# Swapping side chains on a minibinder for a Flavobacteriaceae leucine-rich repeat protein

The target is a leucine-rich repeat domain-containing protein from Flavobacteriaceae.

Target sequence: MSFSQTNERWKTENLKDLKVFTELEIALEHPSEVEILDLGGQNLKEIPKKISEFKNLRVLLLGWRPKKDLDSSTHKMAKNIGGGYLHLDRKKGTVLEYNYIENLTPELLTLQKLEYLELDYNLIKSLPKELANLKNLKQVSLYGNWTIFKNHKIVEDLELIMPNCEFLTANNYIKKRKKKD

Starting binder: DDDDDDEDLEDLIQLFLFALIFMIAVFLRKLKEAAKSGGKDSKEAIKKIIKEFKEELKDFLKEFKETIEDFLKD

Predicted starting complex, target first:
């Protein structure tokens, strides 16, 4: 299993064909219809407070995305790398767009139907215990959040009270592989 | 199983390399924003950003080393 496939784990049989909303303002026109929201790579410093209006949200993607003006081969490469590709072309710079979120806000904790939360390549420093109140949450992805590496215990503490939720980190990547045999 | 270990090591290395690239991108973004202010306040902000980056990089490389060593300990 390659690293690039972690961004598509939410695409299960019952989710893969649902509409993906990528613009907050458009999603807010009919919030009850929004089940999948992808706000990756939108230069966010915090999760939008209006996120709480999406009562039926099942998938929230807050990670990264390829830049819009890439040629098709560069775009495919950026998508498949799944993280932070520093493009060596001095004219183009990086090929990815990011968010810079540091904390989960209380509005996120109201999303009772949430199943998949992607926070790859953000600046997460802490995770609230109240994540355990999201009973449908199956996966939280935290790849590339170096701000939590040194204090991985906060993830481990949540794992003890959320046994049905998989937390994706570099630390857990090793642990999962050794356990698989 | 040995072939799976080689692929797992490559994936693990990629995870850390991509995190490092993102850390550098954040550092450069902070420097660019601080430089726009100009003057003495800009110089002090840049010094603080560089100092914090050095500390974060040191911690990151320690975690990377320890994680790789633990993977290879089998």
């Amino acid at each position: 299993m390659s690293f690039s496939q972690t961004n598509e784990r939410w695409k299960t049989e019952n989710l893969k064909d649902l509409k993906v909303f990528t613009e907050l303002e458009i999603a807010l026109e009919h919030p009850s219809e929004v089940e999948i929201l992808d706000l990756g790579g939108q230069n966010l410093k915090e999760i939008p407070k209006k996120i709480s209006e999406f009562k039926n949200l099942r998938v929230l993607l807050l990670g990264w995305r390829p830049k819009k003006d890439l040629d098709s081969s560069t775009h495919k490469m950026a998508k498949n790398i799944g993280g932070g590709y520093l493009h060596l072309d001095r004219k183009k710079g990086t090929v990815l767009e990011y968010n810079y979120i540091e904390n989960l806000t209380p509005e996120l904790l109201t999303l009772q139907k949430l199943e998949y939360l992607e926070l790859d390549y953000n600046l997460i420093k802490s995770l609230p215990k109240e994540l355990a109140n999201l009973k449908n949450l199956k996966q939280v992805s935290l790849y590339g959040n170096w701000t939590i590496f040194k204090n991985h215990k906060i993830v481990e503490d949540l794992e003890l009270i959320m046994p049905n939720c998989e937390f994706l980190t570099a630390n857990n990547y090793i642990k999962k592989r050794k356990k698989k045999d | 199983d040995d072939d799976d270990d080689d692929e797992d090591l490559e994936d693990l290395i990629q995870l850390f390399l991509f995190a490092l690239i993102f850390m550098i991108a954040v550092f450069l973004r902070k420097l660019k924003e601080a430089a726009k202010s100009g003057g003495k306040d800009s110089k002090e902000a840049i010094k603080k950003i560089i100092k914090e980056f050095k500390e974060e990089l040191k911690d990151f490389l320690k975690e990377f080393k320890e994680t790789i060593e633990d993977f290879l300990k089998d």

All structures here are computed, and each swap's effect is inferred from a predicted interface rather than measured.

## Asp11→Ala/Arg29→Ala

What happens when two charged residues on the binder's first helix become alanine? Predicted affinity is essentially unchanged, so the starting design stays. Asp11 touches the target's Ser2 and hydrogen-bonds to Tyr173, whereas alanine only leans on Tyr173. Ala29 gives up arginine's contacts with target Asn43 and Tyr100, but also removes a positive charge near Lys45. These polar contacts appear dispensable here, or their loss is offset.

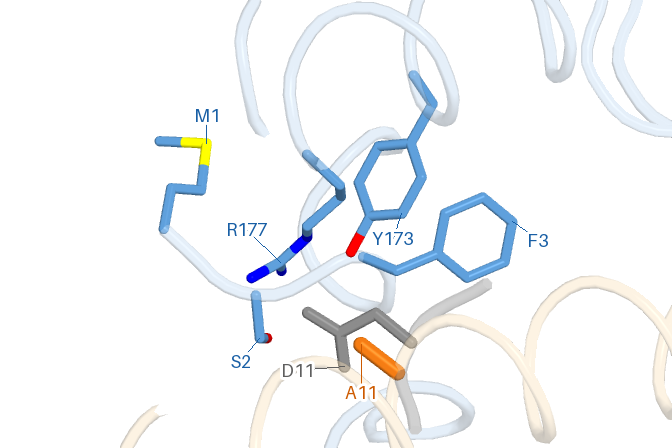
Asp11→Ala near target Ser2, Phe3 and Tyr173, with the old side chain gray, the new one orange and target residues blue. Here and below, any dashes link polar atoms that lie close in one sampled model; the text follows the consensus of the predictions, so the two can differ.

## Leu12→Phe/Phe22→Val

How does the first helix fare with a ring added at one position and removed at another? The pair is expected to reduce affinity sharply and is dropped. Originally, Leu12 touches the target's Ile174, and Phe22 nestles among its Tyr98, Tyr100, Tyr121, Asn122, Leu123 and Trp146. The variant has no reliable placement on the target. Valine may be too small for that aromatic pocket, though either swap could be responsible.

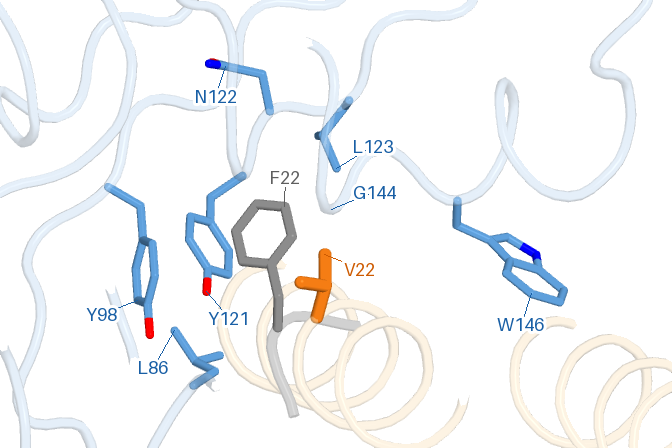
Phe22→Val amid target Tyr98, Tyr121, Leu123 and Trp146.

## Phe22→His

Can histidine stand in for the binder's Phe22? On its own, this swap is expected to reduce affinity greatly, and it is not kept. The model can no longer position the binder with confidence. In this design, a smaller, more polar ring seems a poor substitute among the target's tyrosines and Leu123.

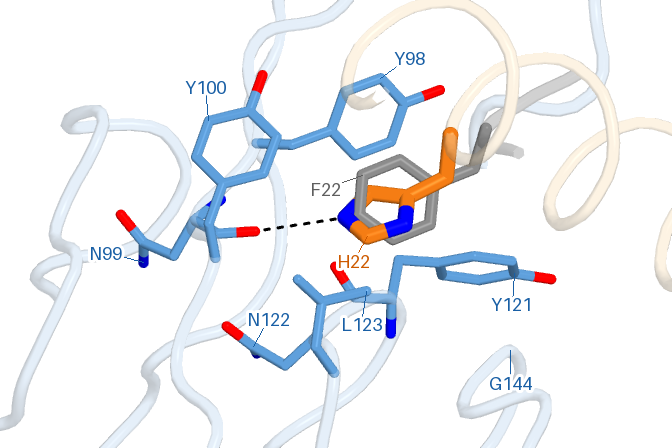
Phe22→His among target Tyr98, Tyr100, Tyr121 and Leu123.

## Asp11→Glu/Phe22→His

What if histidine comes with a longer acid at binder position 11? Again a steep reduction in affinity is expected, and the starting design remains. With no trustworthy binding arrangement, there is no telling whether glutamate preserves the hydrogen bond to target Tyr173. Histidine alone gives a similar outcome, so this step says little about Glu11.

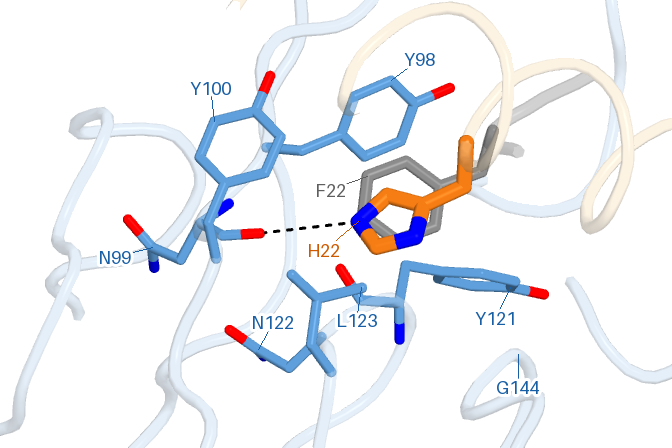
Phe22→His beside target Tyr98, Tyr121 and Asn122.

## Leu15→Met/Phe22→Leu

Do other hydrophobic shapes suit these first-helix positions? Together they are expected to reduce affinity, and neither is retained. Met15 keeps leucine's contacts with target Phe3 and Ala170, but trades Tyr143 and Tyr173 for Gly144 and Phe149. Leu22 stays in the pocket yet loses the target's Tyr121 and Trp146. Both swaps give up aromatic neighbours, so either may contribute.

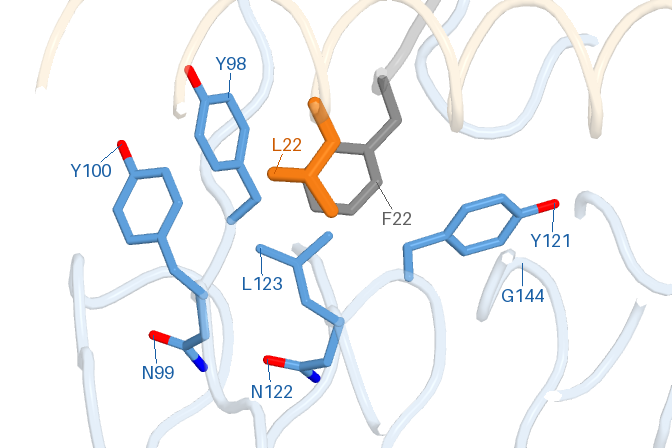
Phe22→Leu near target Tyr98, Tyr100, Tyr121 and Leu123.

## Phe18→Asp

What does a small acid do in place of another ring on the first helix? It is expected to enhance affinity, making this the best design so far. Phe18 lies against the target's Phe3, Ile81, Gly84 and Tyr121, while Asp18 touches only Tyr121. The contacts do not explain the gain. Possibly the bulky ring hinders how the rest of the helix settles.

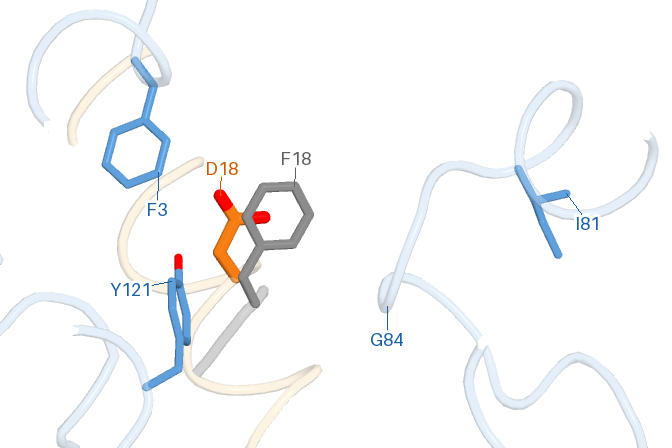
Phe18→Asp with target Phe3, Ile81, Gly84 and Tyr121.

## Arg29→Lys

Does it matter which basic residue occupies binder position 29? The swap is expected to leave affinity about the same and is not adopted. Lysine still rests on target Tyr100, but has neither arginine's hydrogen bond to Asn43 nor its close approach to the like-charged Lys45. The lost bond and eased repulsion may cancel, or both may be minor.

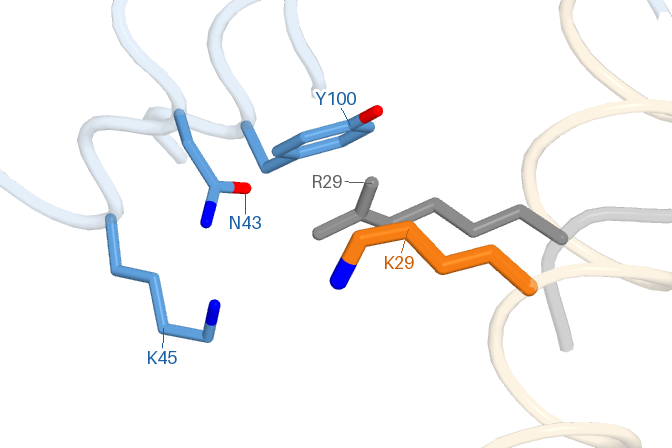
Arg29→Lys near target Asn43, Lys45 and Tyr100.

## Phe60→Val/Asp74→Gln

What follows from a smaller side chain on the second helix and a neutral one at the binder's tail? Affinity is expected to fall, so both are discarded. Phe60 spans the target's Trp146 and Phe149, whereas valine reaches only Trp146. Gln74 touches target Lys178, where aspartate has no lasting partner. Thinner coverage of the aromatic patch is a plausible cause, but the swaps are not tested apart.

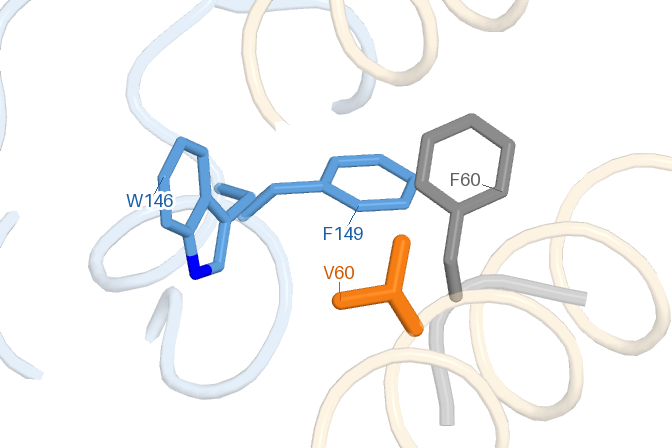
Phe60→Val next to target Trp146 and Phe149.

## Phe22→His

How does histidine behave now that the binder carries Asp18? No real change in affinity is expected, and the best design so far keeps Phe22. Histidine loses the ring's contacts with target Tyr100 and Leu123 but hydrogen-bonds to the backbone of Tyr121 and Gly144, which may compensate. The same swap can evidently act differently depending on the surrounding sequence.

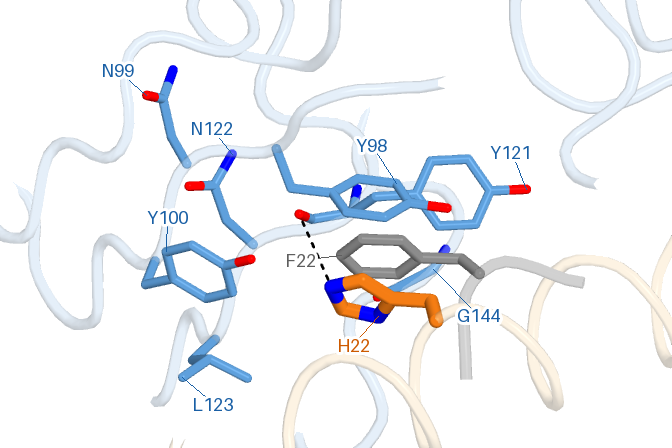
Phe22→His with target Tyr100, Tyr121, Leu123 and Gly144.

## Arg29→Ala/Glu63→Asp

What comes of shortening a charged residue on each helix? This combination is expected to reduce affinity and is set aside. Ala29 again has no steady partner. Asp63 still touches the target's Phe149 but lacks glutamate's hydrogen bond to Asn171. Since Ala29 is tolerated in an earlier pair, the shorter acid is the likelier cause, though that remains an inference.

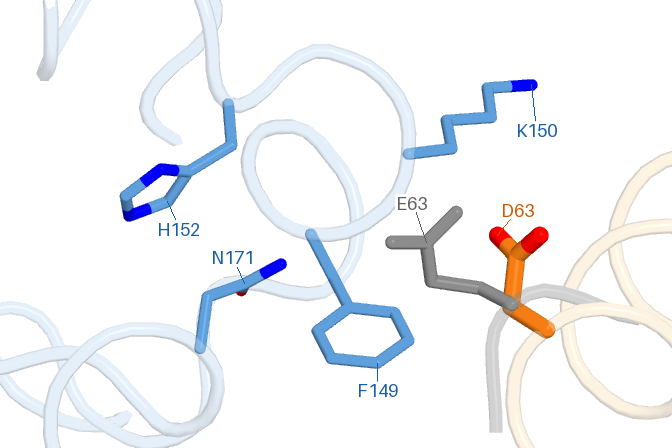
Glu63→Asp near target Phe149 and Asn171.

## Val26→Ala/Arg29→Phe

How does the first helix respond to a smaller residue at 26 and a ring about one turn along? The pair is expected to enhance affinity and joins Asp18 in the best design so far. Ala26 keeps valine's contact with target Tyr100 but loses Leu123. Phe29 gives up the hydrogen bond to Asn43 and lies against Tyr100 and Lys45, without arginine's charge repulsion. A ring suits both a tyrosine face and lysine's hydrocarbon stem, and alanine may make room, but the credit belongs to the pair.

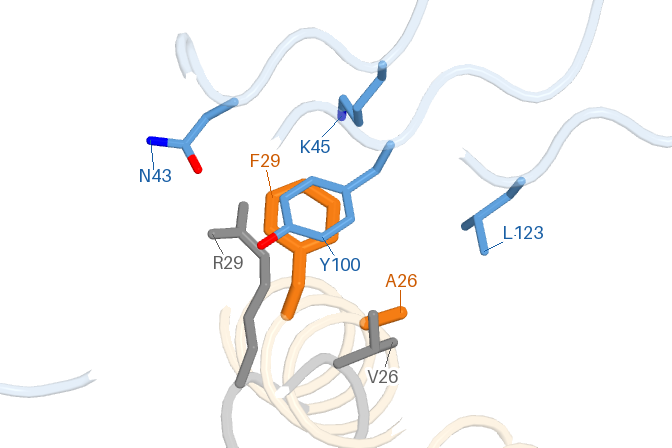
Val26→Ala/Arg29→Phe with target Asn43, Lys45, Tyr100 and Leu123.

## Asp11→Ile/Leu15→Val

Do β-branched side chains fit the early part of the first helix? They are expected to reduce affinity and are not carried forward. Ile11 meets target Tyr173, which aspartate only grazes in the best design so far. Val15 retains Phe3 but loses leucine's contacts with Tyr143, Ala170 and Ile174. Valine's shorter reach probably matters, and β-branched residues also tend to be less comfortable in helices.

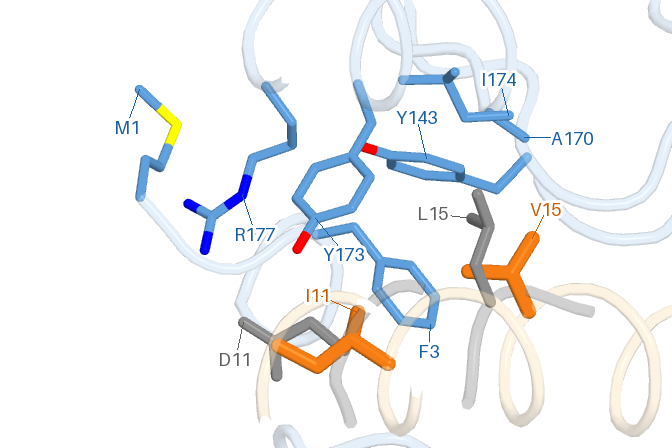
Asp11→Ile/Leu15→Val among target Phe3, Tyr143, Ala170, Tyr173 and Ile174.

## Asp11→Leu/Phe22→Ile

What about aliphatic residues at binder positions 11 and 22? A large reduction in affinity is expected, and the best design so far stands. Leu11 gains firmer contact with the target's Phe3 and Tyr173. Ile22 holds on to Tyr98 and Tyr121 but loses Tyr100, Asn122 and Leu123. An underfilled pocket would fit the earlier pairs containing valine or leucine there, although Leu11 may share responsibility.

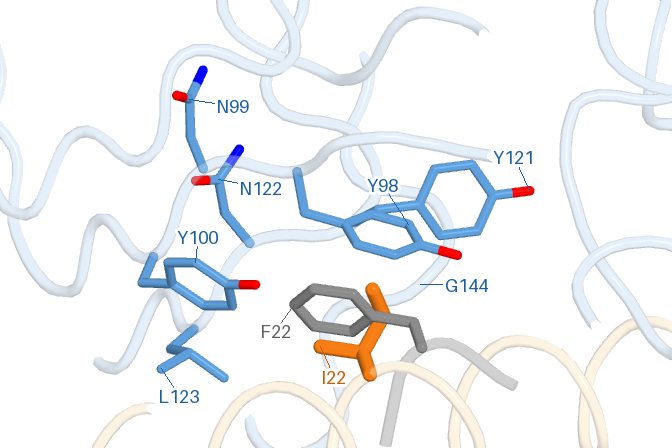
Phe22→Ile amid target Tyr98, Tyr100, Tyr121, Asn122 and Leu123.

## Asp8→Glu/Glu56→Asp

Does it matter if one acid grows and another shrinks? These swaps are expected to enhance affinity, and both enter the best design so far. On the first helix, Glu8 keeps aspartate's salt bridges to target Arg177 and Lys180. On the second, Glu56 merely touches the target's Trp146, while Asp56 adds a hydrogen bond to it and a salt bridge to Lys150. The shorter acid seems to place its charge better, though no variant separates it from Glu8.

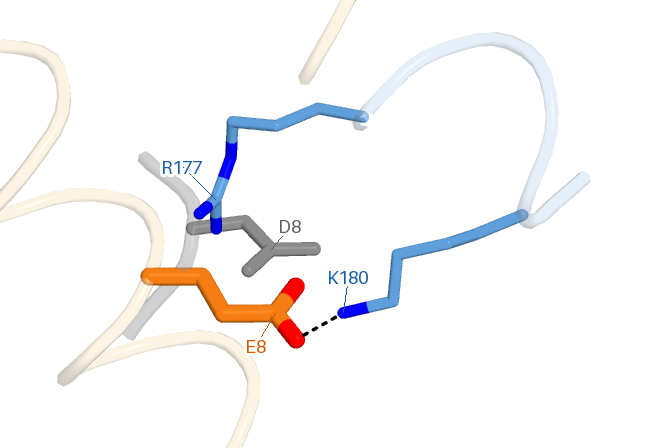
Asp8→Glu beside target Arg177 and Lys180.

## Phe22→His

How does histidine at binder position 22 fare after these further changes? Here it is expected to reduce affinity substantially, so phenylalanine stays. His22 again hydrogen-bonds to the backbone of target Tyr121 and Gly144, and loses Tyr100. Elsewhere, binder Glu8 parts from target Lys180, Leu15 from Tyr143, and Asp56 loses its hydrogen bond to Trp146. Histidine may seat the binder in a way that costs this design contacts farther away.

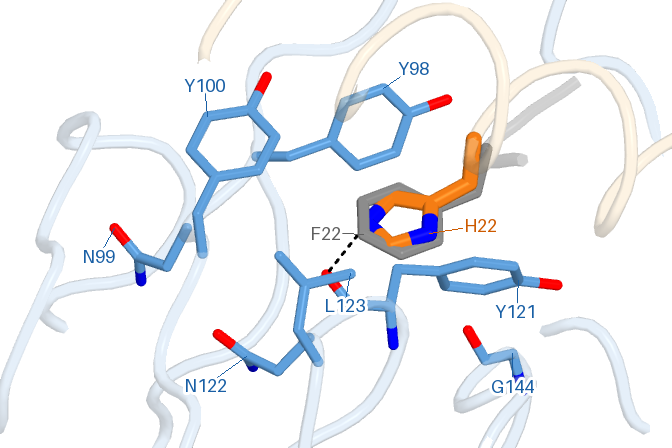
Phe22→His surrounded by target Tyr98, Tyr100, Tyr121 and Gly144.

## Asp11→Ile/Gln14→Ile

What happens when two polar residues on the first helix become isoleucine? The expected result is reduced affinity, and the pair is left out. Asp11 now hydrogen-bonds to target Tyr173 and the backbone of Phe3; isoleucine touches both residues but can make neither bond. Ile14 leaves glutamine's partner, target Phe3, for Gly84 and Tyr85. The added hydrophobic contact apparently fails to repay these losses.

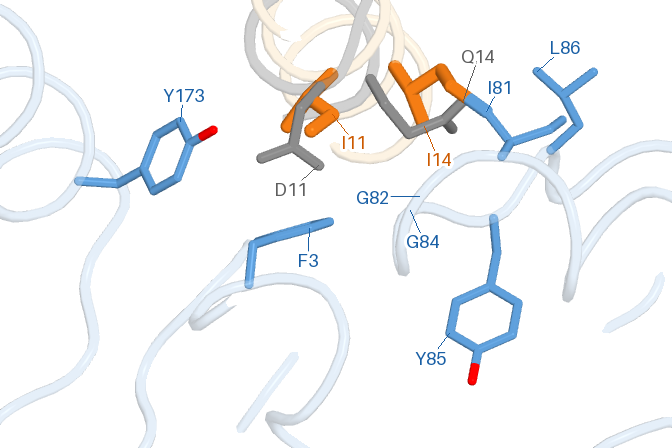
Asp11→Ile/Gln14→Ile near target Phe3, Gly84, Tyr85 and Tyr173.

## The resulting design

The best design overall carries Asp8→Glu/Phe18→Asp/Val26→Ala/Arg29→Phe/Glu56→Asp. Its interface is confidently modelled, and it is expected to enhance affinity greatly over the starting binder.

Final binder: DDDDDDEELEDLIQLFLDALIFMIAAFLFKLKEAAKSGGKDSKEAIKKIIKEFKEDLKDFLKEFKETIEDFLKD

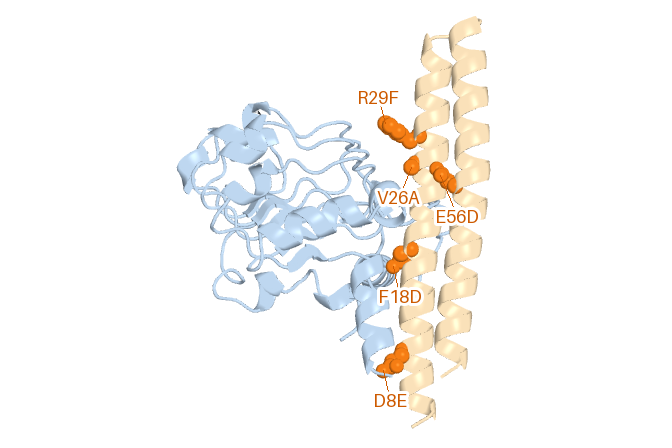
The whole final complex, with the target pale blue, the binder pale orange and side chains that differ from the start as orange spheres.

## What this target wants from a binder

The predictions favor hydrophobic anchors along the binder's first helix. Phe22 has the strongest support, filling the target pocket around Tyr98, Tyr100, Tyr121 and Leu123. Histidine is tolerated there in just one sequence context, and every pair with an aliphatic replacement lowers predicted affinity. Leu15 bridges the target's Phe3, Tyr143, Ala170, Tyr173 and Ile174, and pairs that replace it with valine or methionine also fare worse. Near target Tyr100 and Lys45, the favored combination is Ala26 with Phe29.

On the second helix, the predictions favor keeping Phe60 by target Trp146 and Glu63 by Phe149, though both are tested only in pairs. Acids of suitable length complement the target's basic residues: Glu8 faces Arg177 and Lys180, and Asp56 faces Lys150 and Trp146.

More hydrophobic surface is not automatically favored. Binder position 18 prefers aspartate to phenylalanine, and no pair with isoleucine or leucine at position 11 helps. The predictions argue against adding bulk at those sites or shrinking the anchors at 15 and 22, and for rechecking any swap once the sequence around it changes.